Substitutions in a minibinder against Arabidopsis RRP46

The target is the exosome complex exonuclease RRP46 homolog from Arabidopsis thaliana.

Target sequence: MEIDREDGRTPNQLRPLACSRNILHRPHGSASWSQGDTKVLAAVYGPKAGTKKNENAEKACFEVIWKPKSGQIGKVEKEYEMILKRTIQSICVLTVNPNTTTSVIIQVVHDDGSLLPCAINAACAALVDAGIPMKHLAVAICCCLAENGYLVLDPNKLEEKKMTAFAYLVFPNTTLSVLPEGSSVAEGEPVEHGIITSITHGVMSVDDYFLCVENGRAATASLSAFFRKNFQQSSSKAG

Starting binder: GRYFVKIVFREPDIDENAEEEEEPDKRSGEIDIGSKGGKVYVFFTAESKEEKERMKKFVMEEKGVTEDDLLEEKFEEVKEN

The predicted pose of the binder on its target:
């Protein structure tokens, strides 16, 4: 009952990570995020005075626009926009900028699997770069279920095509030192306060789902550590 | 013998002025857990009441909510003609 991953990774091994901030001139903040060959750019515009249709007198509003590598958005991309918007609004402090709208633009550069987690990570980095007040940061990962019930993390595109089910899991990231002004800081241990967003596709039993969560959570320490080091190094070398 | 499950909790430490928002429209039989509008939403398809209770307990632990925070709990059999 063994699965050999064709790229030589162990089941719980993430692909190489890369992140850069302030990569675009015009947005208020921007970032790129890579997991192996999967690469996403995120750009944040705002907060701006909202339109009368989207404004909320008590809260900031967010708009997410997904731009695929090519072609027009379909149902999958619309779902990604909704998941991103929900996740962003749950991790941001909405009461600080009432009557505003902030736009988060996601541009896919290359999709070699785990695209939505990569986009969530890019968006989080771009929000910090833009100075958006946040309750806490987030990190995202994909956990997949193979036909024989074997679980792997951070699948590439070939692996995604072979899997019967997968879970997108979003956990808190406790890198507090990079939170923008106006952010609220939760006391205690945010990793232990659990999952932010969880979406599955395909048939997945509750037992298999819990295993995905367990393995995904164990990997978040390395994602959070990477995020922390990247932001610290970029800040010290800013320019 | 499948059941649609919807569970909604009031989220802890959230601004009480949270805007009432549209519910996620998720009935695919897949698991969807997230926060929106000061509430925690749980959607999934369970095979039994035991599975519903296991997921409910899991969400309460992960989101730091309790039975006192429970706003809605649906458990409805899915019938395929």
């Amino acid at each position: 009952m063994e699965i050999d991953r064709e790229d030589g990774r162990t089941p719980n091994q993430l692909r190489p990570l890369a992140c850069s901030r302030n990569i675009l001139h015009r947005p208020h903040g921007s970032a790129s995020w890579s997991q192996g060959d999967t690469k996403v750019l995120a750009a944040v515009y705002g907060p701006k005075a909202g339109t009368k249709k989207n404004e909320n007198a008590e809260k900031a509003c967010f708009e997410v626009i997904w731009k695929p590598k090519s072609g027009q958005i379909g149902k999958v991309e619309k779902e990604y926009e909704m998941i991103l918007k929900r996740t962003i609004q749950s991790i941001c402090v909405l009461t600080v900028n009432p009557n505003t709208t902030t736009s988060v633009i996601i541009q896919v550069v290359h999709d070699d699997g785990s695209l939505l987690p990569c986009a969530i990570n890019a968006a989080c980095a771009a929000l910090v770069d833009a100075g958006i007040p946040m309750k806490h940061l987030a990190v995202a990962i994909c956990c997949c279920l193979a036909e024989n019930g074997y679980l792997v993390l951070d699948p590439n595109k070939l692996e995604e095509k072979k899997m019967t089910a997968f879970a997108y899991l979003v956990f808190p990231n406790t890198t507090l030192s990079v939170l923008p002004e106006g952010s609220s800081v939760a006391e205690g241990e945010p990793v232990e306060h659990g999952i932010i967003t969880s979406i599955t596709h395909g048939v997945m039993s509750v037992d298999d789902y819990f295993l995905c969560v367990e393995n995904g959570r164990a990997a978040t320490a390395s994602l959070s550590a990477f995020f922390r080091k990247n932001f610290q190094q970029s800040s010290s070398k800013a320019g | 013998g499948r059941y649609f499950v919807k569970i909604v909790f009031r989220e802890p430490d959230i601004d009480e002025n949270a805007e009432e928002e549209e519910e996620p429209d998720k009935r695919s039989g897949e698991i969807d857990i997230g926060s929106k509008g000061g509430k925690v939403y749980v959607f999934f398809t369970a095979e039994s009441k035991e599975e519903k209770e296991r997921m409910k307990k899991f969400v309460m632990e992960e989101k730091g909510v309790t039975e006192d925070d429970l706003l809605e709990e649906k458990f409805e059999e899915v019938k395929e003609n």

All structures and binding effects here are computed predictions, not measurements.

1. The first design is p.Ile31Gln/p.Ser35Tyr/p.Glu62Asp. On the binder's second strand, Ile31 rests against target Thr200 and Tyr209 and Ser35 grazes the surface, while Glu62, in its first helix, forms a salt bridge with target Arg217. The predicted annotation is affinity-reducing, so the starting binder stays. Tyr35 gains a backbone hydrogen bond to target Ile196 and Asp62 keeps the bridge, but the pose shifts and binder positions 31 and 58 both lose target Tyr209. That lost packing may outweigh the gain.

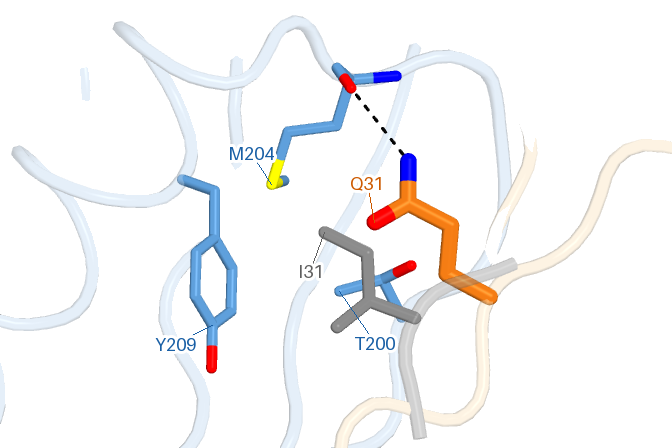
The p.Ile31Gln site, with the old side chain gray, the new one orange, and target Thr200, Met204 and Tyr209 blue. In every panel, a dashed line is a polar contact in that particular model; the text follows the consensus of the predictions, so the two can differ.

2. Next, p.Pro24Gln replaces a loop proline that only brushes target Arg86. The thing to know about this substitution is that it is predicted to strengthen the interaction, and it is carried forward. Gln24 hydrogen-bonds to that arginine, which a proline side chain cannot do, and this probably explains the gain.

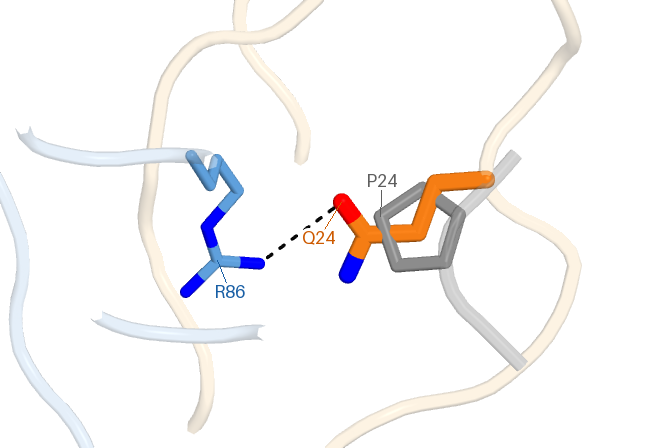
The p.Pro24Gln site beside target Arg86.

3. In p.Pro12Glu/p.Asp32Arg/p.Ser35Asn, the old Pro12 has no stable partner, Asp32 pairs with target Arg86, and Ser35 makes only glancing contact. Following these substitutions, modelled binding is enhanced, and all three are kept. In a shifted pose, Glu12 forms a salt bridge with target Lys135, Arg32 forms one with target Glu79, and Asn35 meets target Ser90. Better charge matching may help, though no single substitution can take the credit.

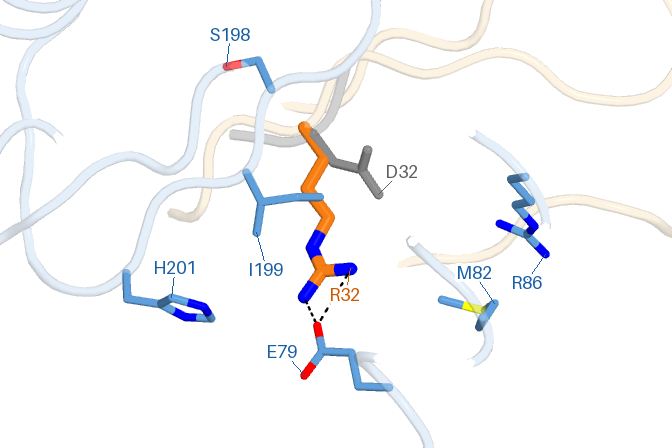
The p.Asp32Arg site with target Glu79, Arg86 and Ile199.

4. With p.Gly34Met/p.Lys36Ala, the strand loses a glycine that skims target Ile196 and a lysine lying against target Arg86. The prediction reads: probably a slightly better binder, and the new best design so far. Met34 reaches target Met82 and Ile199, while Ala36 still touches the arginine without repelling it. Either added hydrophobic contact or charge relief could be responsible.

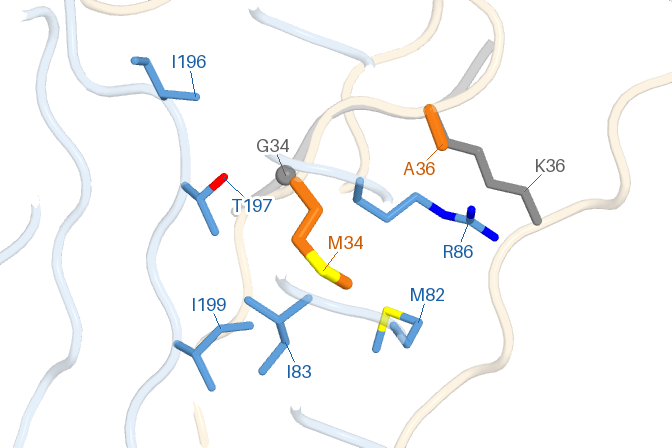
The p.Gly34Met/p.Lys36Ala sites with target Met82, Arg86 and Ile199.

5. Before p.Asn17Phe/p.Glu30Pro/p.Arg32Ala, Asn17 grazes target Asn56, Glu30 hydrogen-bonds to target His201, and Arg32 engages target Glu79 and Ile199. When these substitutions enter the best design so far, predicted binding is greatly weakened, and they are dropped. Phe17 finds no partner, Pro30 loses the histidine, and Ala32 hardly reaches the target. Proline may also strain the entry to the strand, compounding the lost contacts.

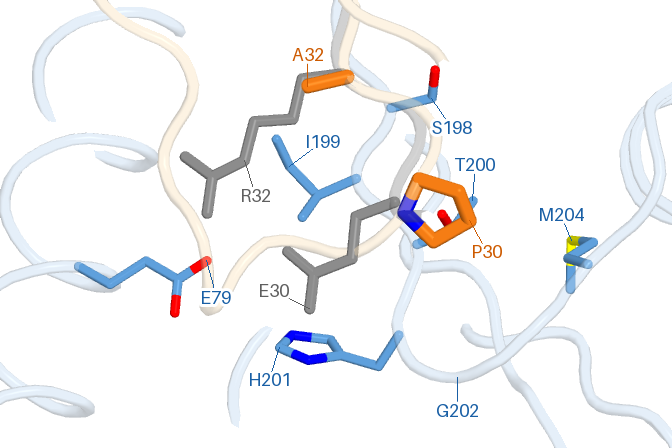
The p.Glu30Pro/p.Arg32Ala sites with target Glu79, Ile199, Thr200 and His201.

6. The loop substitutions p.Asp13Glu/p.Ser28Asp/p.Glu30Thr replace two residues with little or no contact, plus the glutamate on target Thr200 and His201. The computed annotation is affinity-neutral, and none is kept. All three new side chains touch only lightly, and binder Arg32 loses its bridge to target Glu79. Neither that bridge nor the histidine bond appears essential.

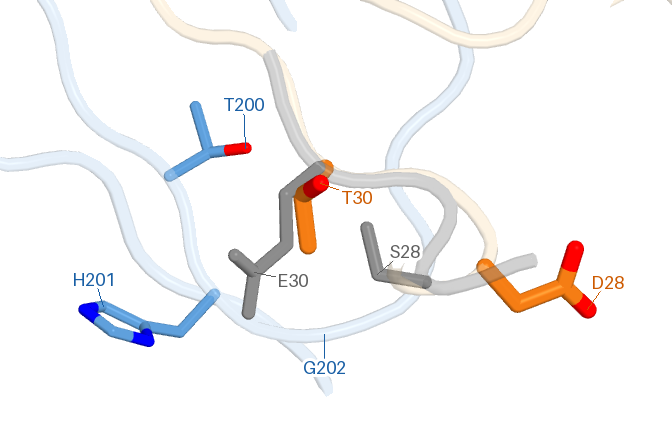
The p.Ser28Asp/p.Glu30Thr sites with target Thr200, His201 and Gly202.

7. In p.Ala36Tyr/p.Glu51Tyr/p.Met55Val/p.Lys63Trp, Ala36 starts against target Arg86, Glu51 against target Val206, and Met55 against target Val206 and Tyr209. Lys63 hydrogen-bonds to the target backbone at Ile195 and Ile196. The thing to know is that this set is expected to weaken the interaction, so it is discarded. The pose shifts and all three aromatics find contacts, but Val55 falls short of target Tyr209 and Trp63 trades the backbone bonds for one to target Glu192. A less well seated helix is a plausible cause.

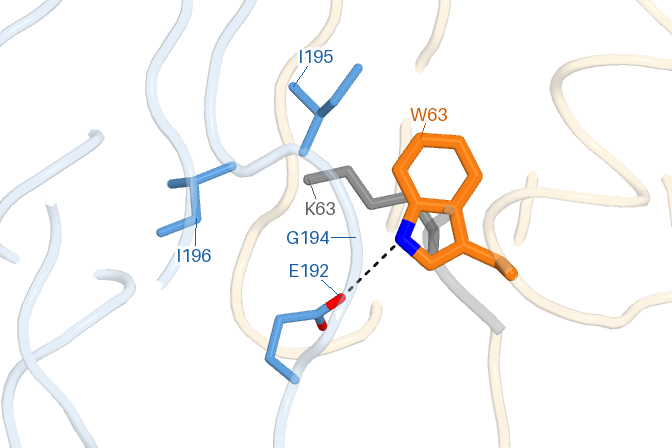
The p.Lys63Trp site with target Glu192, Gly194, Ile195 and Ile196.

8. On its own, p.Glu30Gly removes the side chain that contacts target Thr200 and His201. Following this substitution, predicted binding is essentially unaltered, and Glu30 stays. Glycine keeps only a faint touch on the threonine, suggesting that the glutamate adds little or that new loop contacts elsewhere compensate.

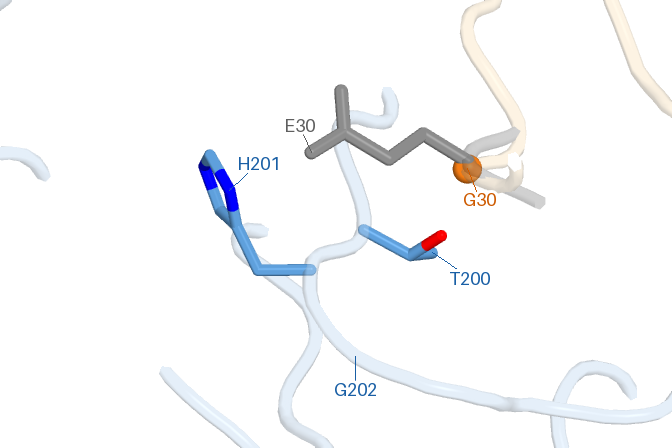
The p.Glu30Gly site with target Thr200, His201 and Gly202.

9. The design p.Gly29Tyr/p.Glu30Leu/p.Asn35Tyr changes that glutamate again, along with a glycine skimming target Thr200, Gly202 and Met204 and an asparagine on target Ser90. The prediction reads: probably a much worse binder, and it is set aside. Tyr29 lies on target Val203 and Met204, Leu30 on target Thr200, and Tyr35 on target Arg86. Elsewhere, binder Glu12 loses its bridge and binder Ile33 its packing against target Ser198, so the added bulk may disturb the wider fit.

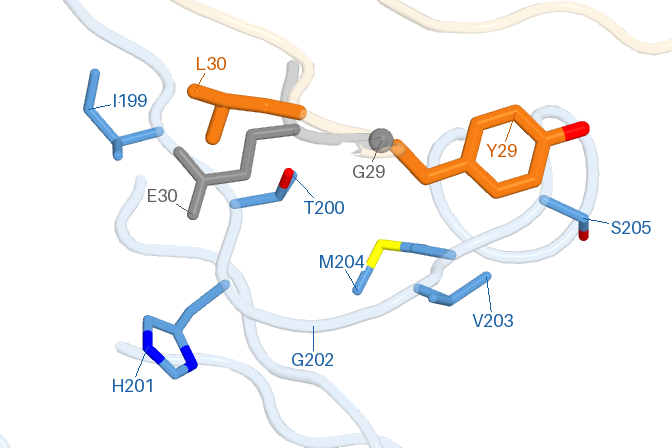
The p.Gly29Tyr/p.Glu30Leu sites with target Thr200, His201, Val203 and Met204.

10. The single substitution p.Glu12Tyr replaces the charged partner of target Lys135. When it is introduced, modelled binding is left essentially unchanged, and Glu12 remains. Tyr12 settles against target Pro190, perhaps exchanging a salt bridge for ring packing of similar value.

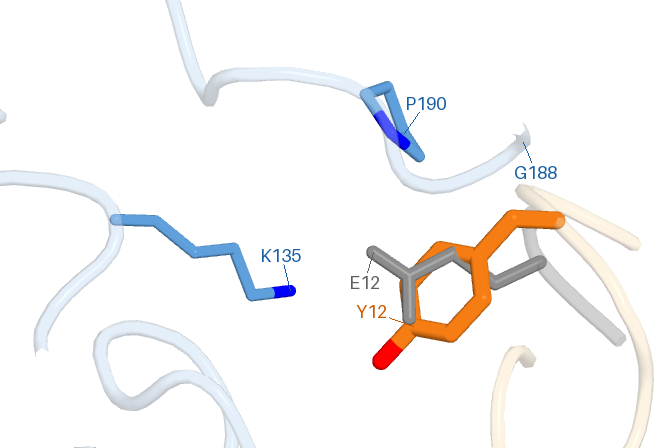
The p.Glu12Tyr site with target Lys135 and Pro190.

11. Of the residues changed by p.Glu21Pro/p.Lys26Pro/p.Ala46Val/p.Glu61Arg, only Glu21 has a steady partner, forming a salt bridge with target Arg86. The predicted annotation is slightly affinity-enhancing, making this the best design so far. Pro21 still rests on the arginine, which now hydrogen-bonds to the backbone of binder Glu19. Val46 and Arg61 merely graze the target, and Pro26 has no stable contact. The prolines might stiffen the loop, but the contacts do not settle the cause.

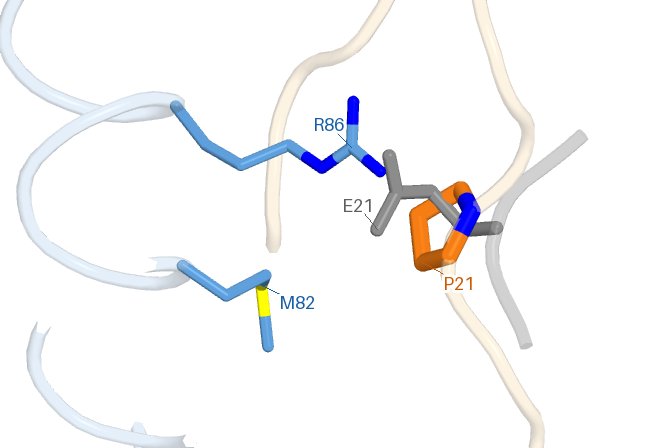
The p.Glu21Pro site with target Met82 and Arg86.

12. Next comes p.Glu12Trp/p.Asp15Glu/p.Glu19Asp/p.Phe58Met. The three old loop residues respectively pair with target Lys135, brush target Asn56 and Lys59, and bond to target Arg86, while Phe58 covers target Tyr209, Phe210 and Val213. The thing to know is that the predicted interaction hardly moves, so nothing is kept. Trp12 loses the bridge, Glu15 hydrogen-bonds to the asparagine, and Asp19 preserves the backbone bond. Met58 still meets both aromatic rings, which may be enough.

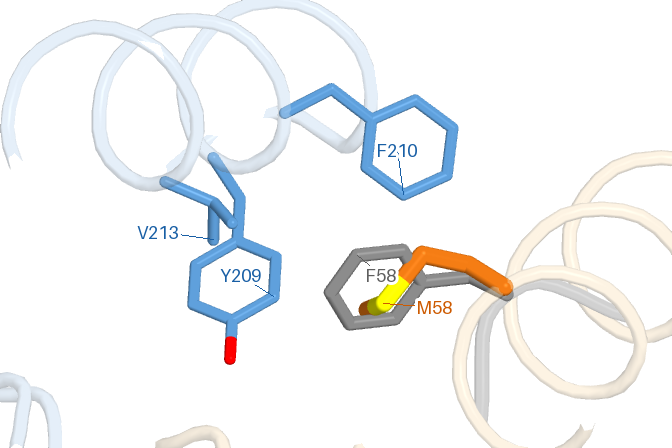
The p.Phe58Met site with target Tyr209, Phe210 and Val213.

13. The pair p.Ile31Lys/p.Ile33Thr alters residues whose backbones hydrogen-bond to target Thr200 and Ser198. Following the change, computed binding is about the same, and the isoleucines stay. The backbone bonds survive, and Lys31 keeps contact with target Tyr209 while bonding to the backbone of target Met204. Its long aliphatic stem may stand in for isoleucine in a way the earlier glutamine does not.

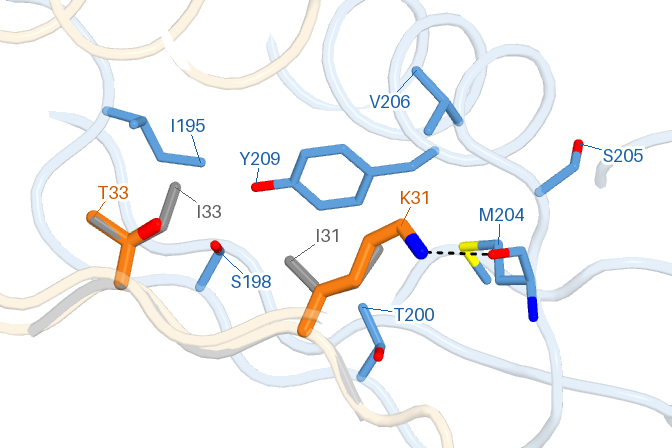
The p.Ile31Lys/p.Ile33Thr sites with target Ser198, Thr200, Met204 and Tyr209.

14. In p.Glu12Asp/p.Gly64Trp, the old glutamate pairs with target Lys135 and the loop glycine has no lasting contact. The prediction reads: probably a neutral change, and it is not carried forward. Asp12 holds the bridge, while Trp64 touches target Val191 and bonds to the backbone of target Glu192. The contacts do not explain why this brings no benefit.

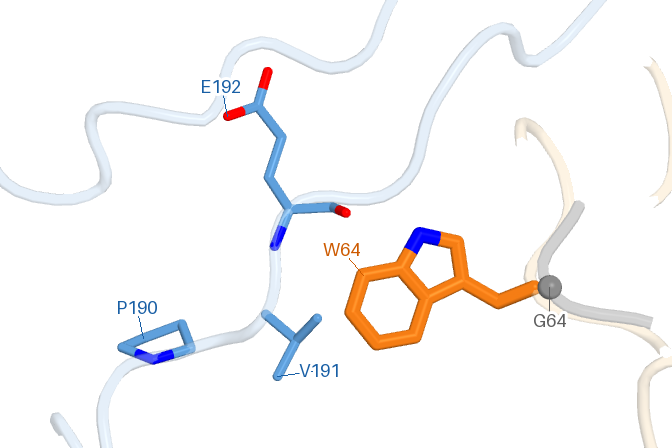
The p.Gly64Trp site with target Pro190, Val191 and Glu192.

15. With p.Arg32Asp/p.Lys63Phe, the binder swaps out the arginine on target Glu79 and Ile199 and the lysine bonded to target Ile195 and Ile196. When both changes are introduced, predicted binding is sharply weakened, and they are rejected. No reliable bound arrangement emerges, so new contacts cannot be read. Aspartate could repel target Glu79, and a phenyl ring cannot replace lysine's hydrogen bonds. The starting binder does dock with Asp32, however, so that residue alone is an unlikely explanation.

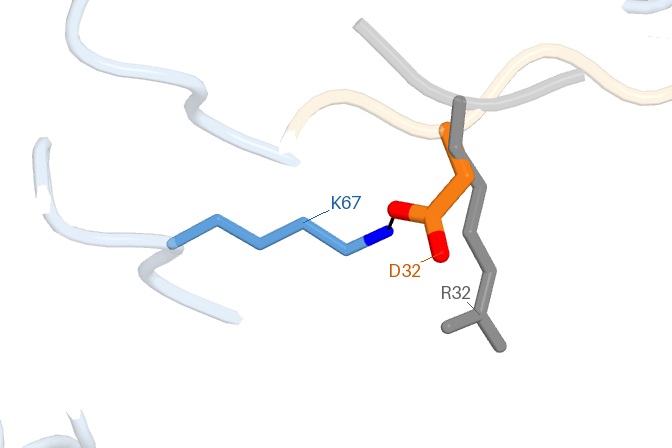
The p.Arg32Asp site with target Lys67, the old binder overlaid on the new pose.

16. The substitution p.Glu30Val again replaces the loop residue on target Thr200 and His201. The predicted annotation is affinity-neutral, and it is not kept. Val30 only brushes the threonine and binder Arg32 loses its salt bridge, further suggesting that these polar contacts are dispensable.

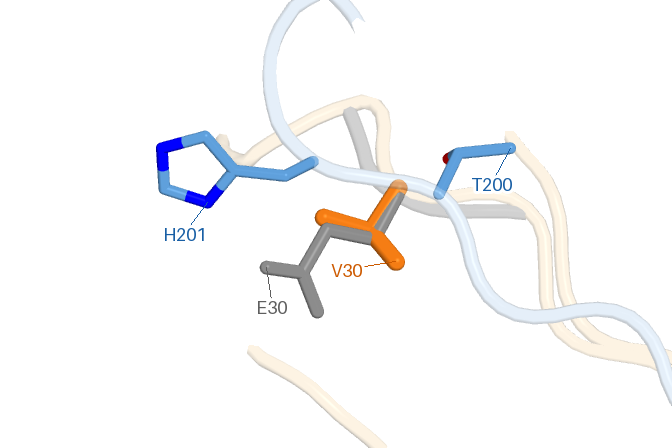
The p.Glu30Val site with target Thr200 and His201.

17. In p.Ile33Leu, the old residue lies against target Ser198 and pairs with its backbone. The thing to know is that this swap is expected to leave the interaction much as it is, so Ile33 stays. Leu33 keeps the backbone bond and touches target Ile195, while binder Lys63 loses its bond to target Ile196. As with threonine here, backbone pairing seems to matter more than side-chain shape.

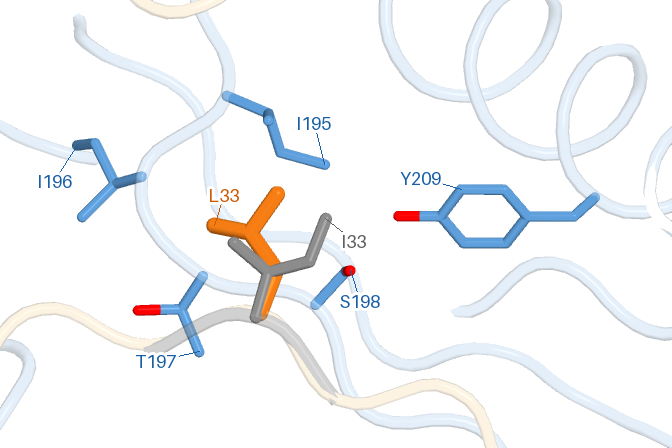
The p.Ile33Leu site with target Ile195, Ile196 and Ser198.

The best design overall is design 11, which has a confidently modelled interface and is predicted to bind far better than the start. It carries p.Pro12Glu/p.Glu21Pro/p.Pro24Gln/p.Lys26Pro/p.Asp32Arg/p.Gly34Met/p.Ser35Asn/p.Lys36Ala/p.Ala46Val/p.Glu61Arg.

Final binder: GRYFVKIVFREEDIDENAEEPEEQDPRSGEIRIMNAGGKVYVFFTVESKEEKERMKKFVMREKGVTEDDLLEEKFEEVKEN

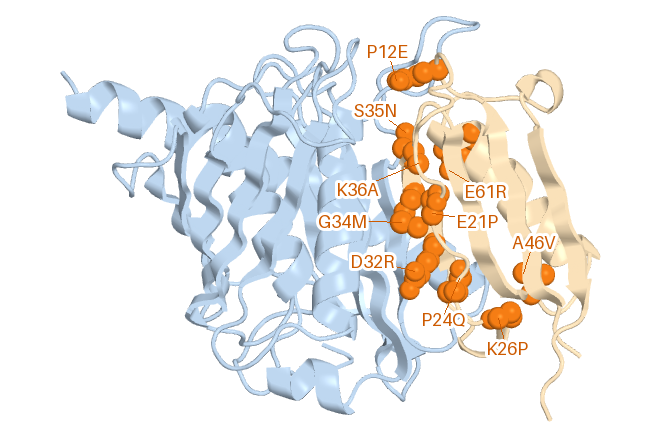
The whole final complex, with the target pale blue, the binder pale orange, and side chains that differ from the start as orange spheres.

The predictions favor a binder that pairs its backbone at positions 31 and 33 with target Thr200 and Ser198, with enough aliphatic side chain at 31 to reach target Tyr209. Along that strand, they favor long side chains over target Ile199, as in Arg32 and Met34, and a small uncharged residue at 36 beside target Arg86, although each arrives with other substitutions. In the preceding loop, glutamine at 24 is the only gain shown in isolation, while positions 12 and 30 accept varied residues.

On the binder's helix, the favored arrangement puts sizeable hydrophobic residues at 55 and 58 against target Val206, Tyr209, Phe210 and Val213. Around them, binder Arg54 and Glu62 pair with target Asp207 and Arg217, and binder Lys63 donates hydrogen bonds to the target backbone. The changes to be wary of, all seen only in combinations, include aromatics at 29, 35 or 63, proline at 30, and short side chains at 32 or 55.